Substitution-by-substitution notes on a nanobody against a four helix bundle protein

The target is a four helix bundle protein from Candidatus Tenderia electrophaga; the sequence may be one domain of it.

Target sequence: MNEYRFEEEETWKLARELAWDVYSITNRGAFAGDHRVRNSVRRASFAIMANIAEGVERGGTLEFVRYLSDAKDEVEELHHQLQQAEQKGFITEVARTRLDQTLESLGCMISGLMTSINQEFLNSGSVSVDYQVV

Starting nanobody, numbered sequentially: QVQLQESGGGLVQPGGSLRLSCAASGSISGIFYMGWYRQDPGKGRELVALIFSDGFTFYAGSVKGRFTISRDNAKNTVYLEMSSLKPEDTAVYYCNALRMSPSGPQEDFWGQGTQVTVSS

All structures and outcomes here, including every statement about binding, come from computation, not from measurements at the bench.

1. The first variant is F56R, in CDR2. The starting design has no pose the model trusts, so what F56 touches is unknown. F56R underperforms the starting design in silico, which therefore remains the working design. The variant has no trustworthy pose either, so the contacts cannot explain the result.

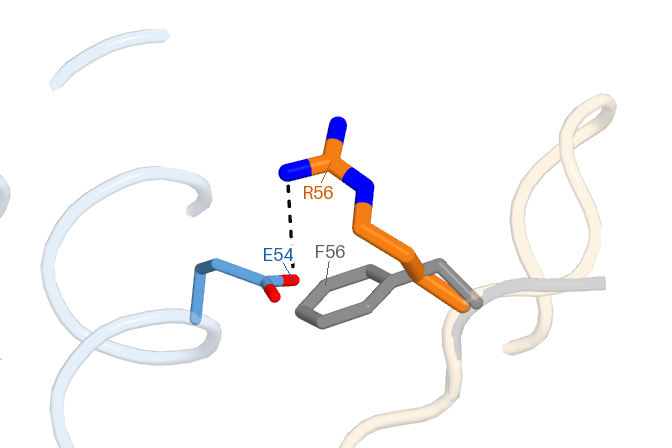
F56R, with the old side chain in gray, the new one in orange and target residue E54 in blue. The close-ups each come from a single predicted structure, whose polar contacts are dashed; some don't hold up in repeat predictions, and the text doesn't count them.

2. F52D + S101E changes one residue in CDR2 and one in CDR3. Neither old residue has a reliably modelled contact. The pair outperforms the working design in silico by a wide margin and replaces it. The binder now has a confident pose: D52 lies against target Y23 and F46 and forms a salt bridge with target R42, while E101 has no lasting contact. An acid beside an arginine is a plausible reason, though no variant separates the two substitutions.

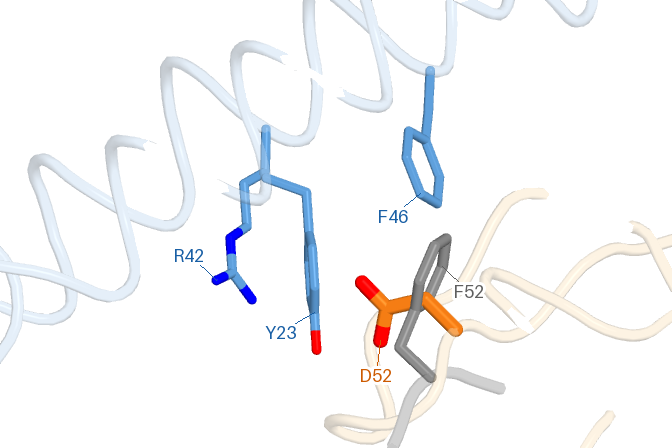
F52D, shown with target residues Y23, R42 and F46.

3. F32V + F58L trims two aromatic residues. In the working design, F32 (CDR1) rests against target A19, W20, Y23 and F46, and F58 (CDR2) against target F46, A47 and A50. The variant scores far below the working design, which stays in place. Its interface is no longer modelled with confidence. Both replacements lack an aromatic ring, which probably weakens the hold on this greasy surface, but the share of each is unknown.

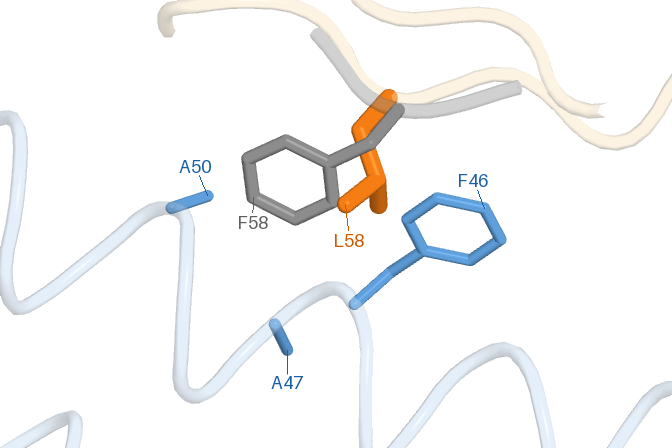
F58L, shown with target residues F46, A47 and A50.

4. S53P is a single substitution in CDR2, where S53 hydrogen-bonds to target Y23. It is superior by the score, and by a large step, so P53 is carried forward. The hydrogen bond goes, and P53 sits against Y23 instead. A salt bridge between binder E46 and target R58 also disappears. A likely reason is that nonpolar proline suits the face of an aromatic side chain.

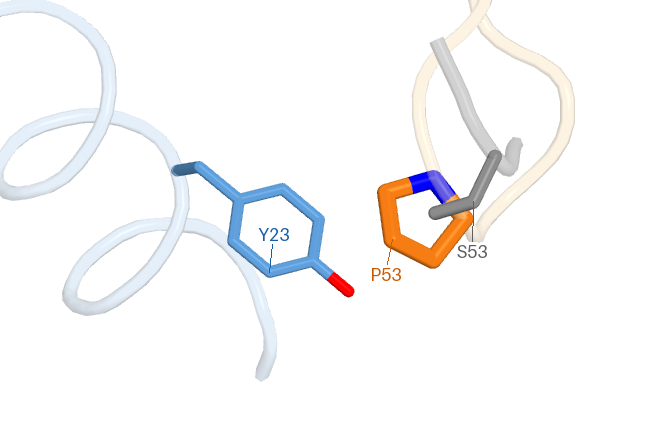
S53P, shown with target residue Y23.

5. F56R comes up again, now with D52, P53 and E101 in place. Here F56 covers target N39, R42, R43 and F46. The substitution is predicted to be strongly deleterious, and the working design keeps F56. R56 hydrogen-bonds to N39, through both its backbone and its side chain, and lies along R42, but it also brings positive charge close to R42. That repulsion may be part of the cost. Elsewhere, binder F32 loses F46 and binder L47 loses A50.

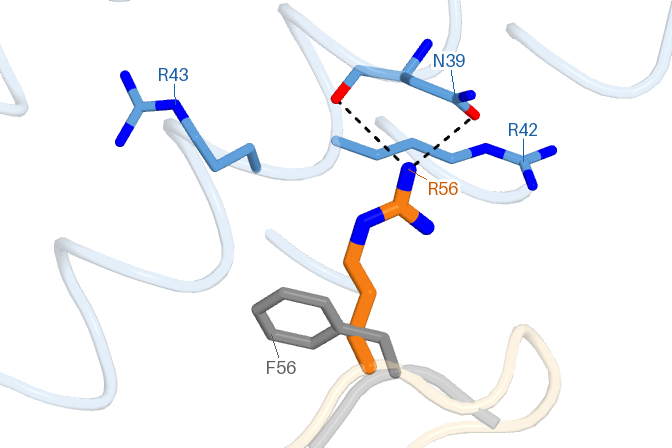
F56R, shown with target residues N39, R42 and R43.

6. Y33M + F56R pairs the same CDR2 substitution with one in CDR1. Y33 touches target M49, and F56 covers N39, R42, R43 and F46 as before. This variant scores above the working design, a clear gain, and both substitutions are kept. M33 reaches target F46 as well as M49, R56 lies against R42, R43 and F46, and binder F58 extends to A53 and E54. Since F56R alone scores poorly in this same background, the gain depends on M33 being present. Methionine's nonpolar side chain plausibly suits F46 and M49, but Y33M by itself is untested.

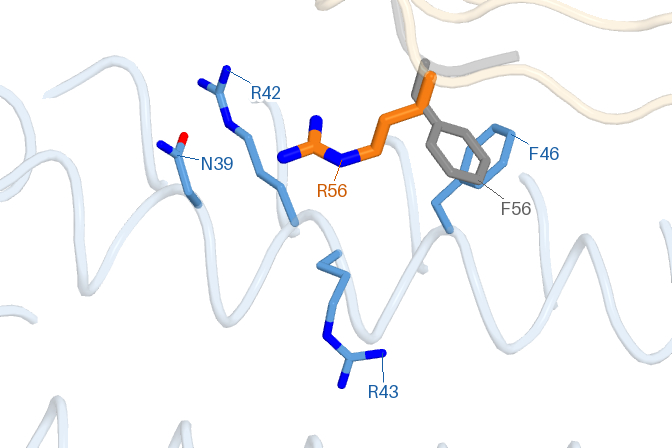
F56R, shown with target residues N39, R42, R43 and F46.

7. R56F + E101T returns position 56 to phenylalanine and removes a charge from CDR3. R56 lies against target R42, R43 and F46; E101 has only a marginal contact with target W20. The pair is inferior by the score, and heavily so, leaving the working design unchanged. F56 regains N39 and D52 regains its salt bridge with R42, but the binder settles differently. Binder F58 loses A53 and E54, and the hydrogen bond from the G61 backbone to target E57 is gone. Those losses may outweigh the gains; the two substitutions cannot be told apart.

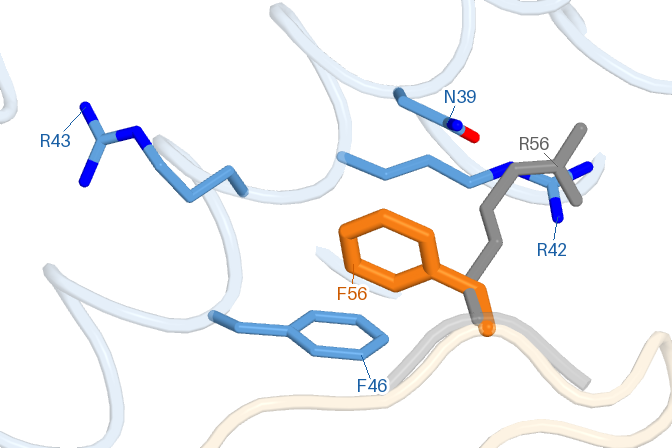
R56F, shown with target residues N39, R42, R43 and F46.

8. D52F + Q106L affects CDR2 and CDR3. D52 lies against target F46. Q106 touches target K13, and its side chain hydrogen-bonds to the K13 backbone and to R16. The variant underperforms in silico by a wide margin, and the working design holds. No trustworthy pose remains. Leucine's side chain cannot hydrogen-bond, which is one likely cost, though D52F may matter just as much.

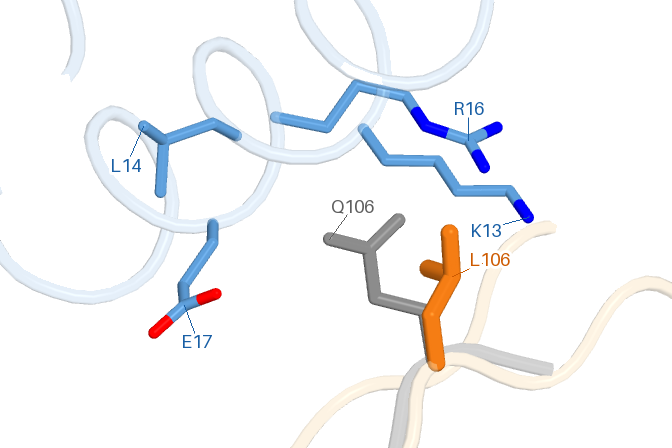
Q106L, shown with target residues K13, L14, R16 and E17.

9. G30V + P53K combines a CDR1 and a CDR2 substitution. G30 has no lasting contact, and P53 sits against target Y23. The pair is predicted to be strongly deleterious, so neither substitution is kept. K53 still touches Y23, V30 touches nothing consistently, and binder L47 even gains target W12. The contacts therefore don't account for the drop; a charged lysine may simply suit this spot less well than proline.

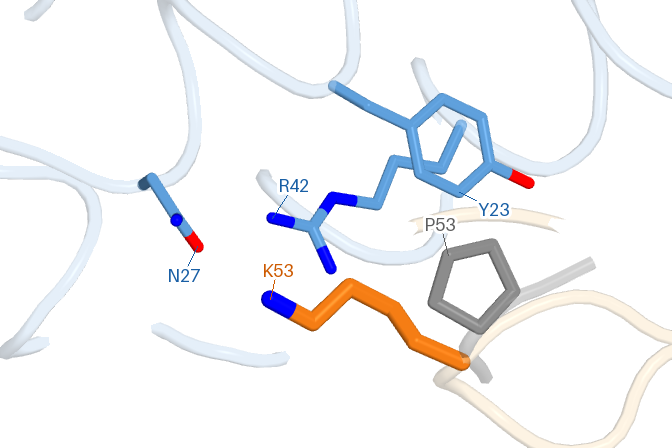
P53K, shown with target residues Y23, N27 and R42.

10. T57V + F58M alters two neighbours in CDR2. T57 makes slight contact with target F46, while F58 covers F46, A50, A53 and E54. The variant scores far below the working design, which carries on. The binder moves: M58 now meets W20 and S24, and V57 grazes W20. Binder F32 loses A19, M33 loses M49 and P53 loses Y23. Methionine is nonpolar but has no ring, so it may not anchor this patch as phenylalanine does.

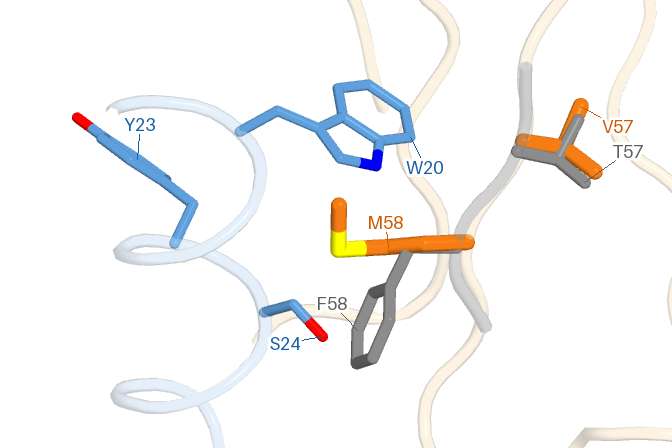
T57V + F58M, shown with target residues W20, Y23 and S24.

11. M33D + L98Q makes two nonpolar positions polar. M33 (CDR1) rests on target F46 and M49, and L98 (CDR3) on target R16. By the score the pair is inferior by a large margin, and the working design is retained. The model no longer places the binder with confidence. A negative charge facing F46 and M49 is a poor match, though L98Q may contribute too.

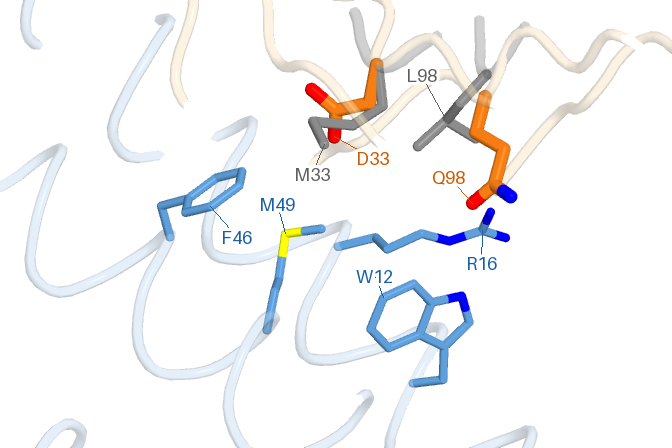
M33D + L98Q, shown with target residues W12, R16, F46 and M49.

12. F58K stands alone, replacing the CDR2 phenylalanine that covers target F46, A50, A53 and E54. It is predicted to be strongly deleterious, and F58 stays. The confident interface is lost, and here the effect belongs to one substitution. Lysine could in principle attract E54, but a charged chain likely fits poorly among F46 and the alanines.

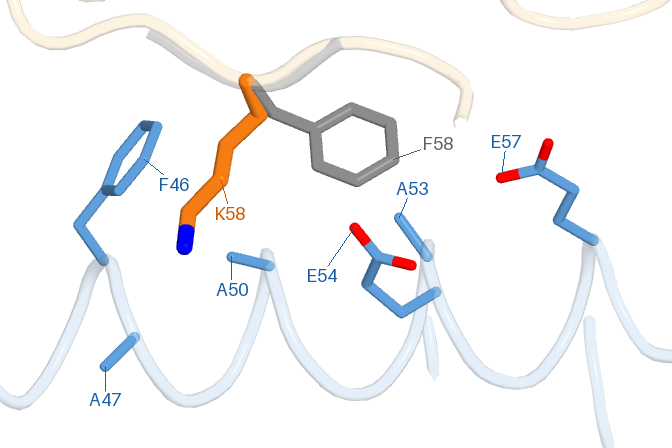
F58K, shown with target residues F46, A47, A50, A53, E54 and E57.

13. Y59W is another single substitution at the end of CDR2, where Y59 only brushes target E54. The variant underperforms in silico by a wide margin, so Y59 is kept. W59 comes with no reliable pose, and so slight an original contact does not explain so large a drop.

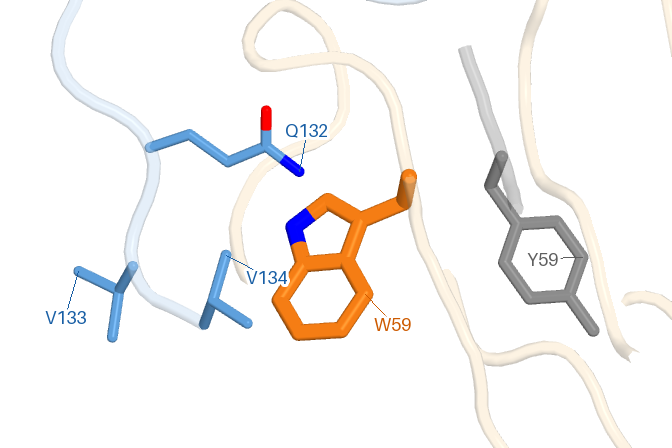
Y59W, shown with target residues Q132, V133 and V134.

14. D54P + D108R removes two acids. D54 (CDR2) forms a salt bridge with target R42, and D108 (CDR3) forms one with target R16. The pair scores far below the working design and is dropped. No confident pose survives. Losing one negative charge and reversing another, both opposite arginines, is a likely cause, with the shares unresolved.

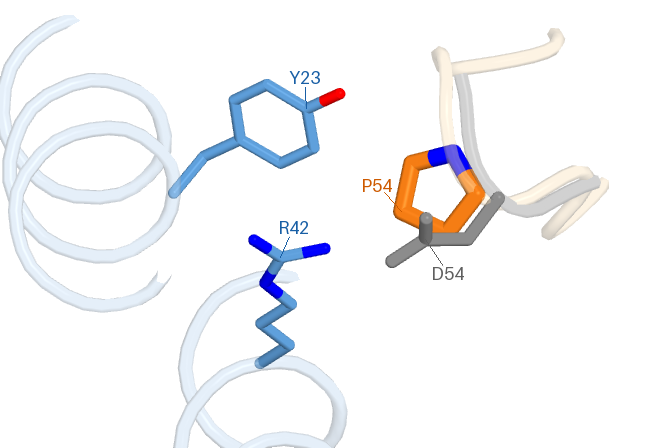
D54P, shown with target residues Y23 and R42.

15. F32L + L50N touches CDR1 and CDR2. F32 rests against target A19, W20 and Y23, and L50 against target W12. The variant is inferior by the score, again by a large margin, and the working design stands. The binder is no longer placed reliably. Leucine lacks the ring that faces W20 and Y23, and asparagine is a polar partner for W12; either could be responsible.

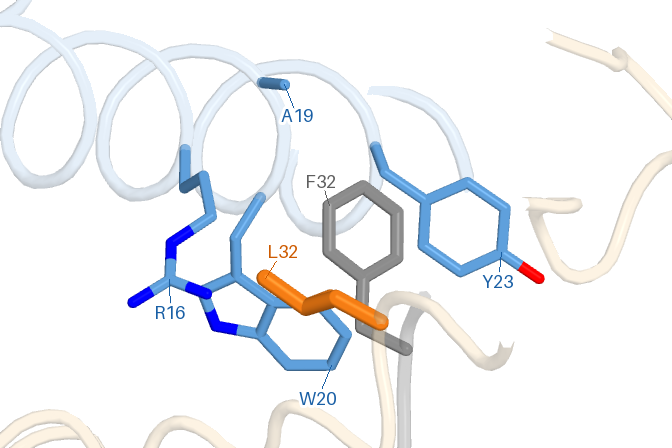
F32L, shown with target residues R16, A19, W20 and Y23.

16. R56F + F58N changes two CDR2 positions. R56 lies against target R42, R43 and F46, and F58 covers F46, A50, A53 and E54. The pair is predicted to be strongly deleterious, and neither substitution is kept. F56 picks up N39, but N58 holds only F46, and the G61 backbone loses its hydrogen bond to E57. Small, polar asparagine probably covers this patch poorly, though R56F may also contribute.

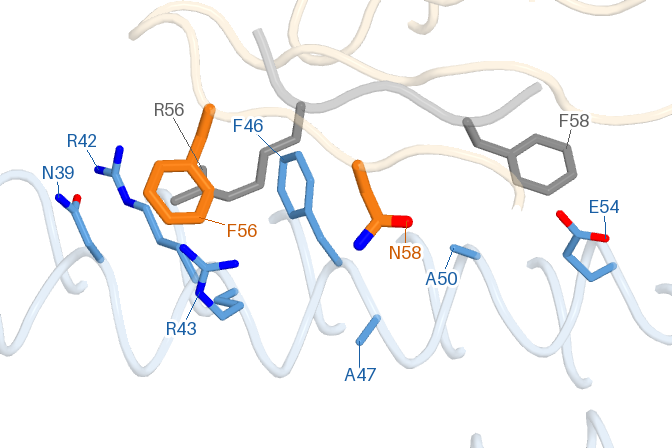
R56F + F58N, shown with target residues N39, R42, R43, F46, A47, A50 and E54.

The overall best is the working design from paragraph 6, which carries Y33M, F52D, S53P, F56R and S101E: QVQLQESGGGLVQPGGSLRLSCAASGSISGIFMMGWYRQDPGKGRELVALIDPDGRTFYAGSVKGRFTISRDNAKNTVYLEMSSLKPEDTAVYYCNALRMEPSGPQEDFWGQGTQVTVSS

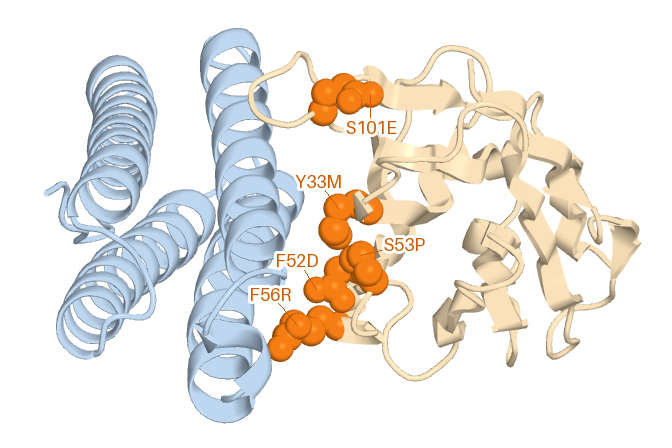
The whole final complex, with the target in pale blue, the binder in pale orange and the side chains that differ from the start as orange spheres.

What this target wants from a binder, as far as the predictions go:

Position 58 calls for phenylalanine against target F46, A50, A53 and E54. Leucine, methionine, lysine and asparagine all score far lower there, and lysine does so on its own. F32, facing A19, W20 and Y23, also appears to need its ring, though valine and leucine were each tested alongside another substitution.

Around target Y23, proline at 53 is favored over serine; lysine looks poor, but only in a pair. Nonpolar side chains seem to suit position 33 near F46 and M49, and position 50 near W12.

The target's arginines favor acids: D54 by R42 and D108 by R16. D52 fits the same pattern less certainly, since its salt bridge with R42 is absent from the final pose. Q106 supplies hydrogen bonds to K13 and R16.

Position 56 depends on context. Arginine there is favored with M33 and disfavored with Y33, so neighbouring residues are best judged together. Y59 is best left alone, even though its contacts don't show why.

The predictions advise against putting charge into the greasy patch around F46, shrinking the aromatics that cover it, or removing acids that face arginines.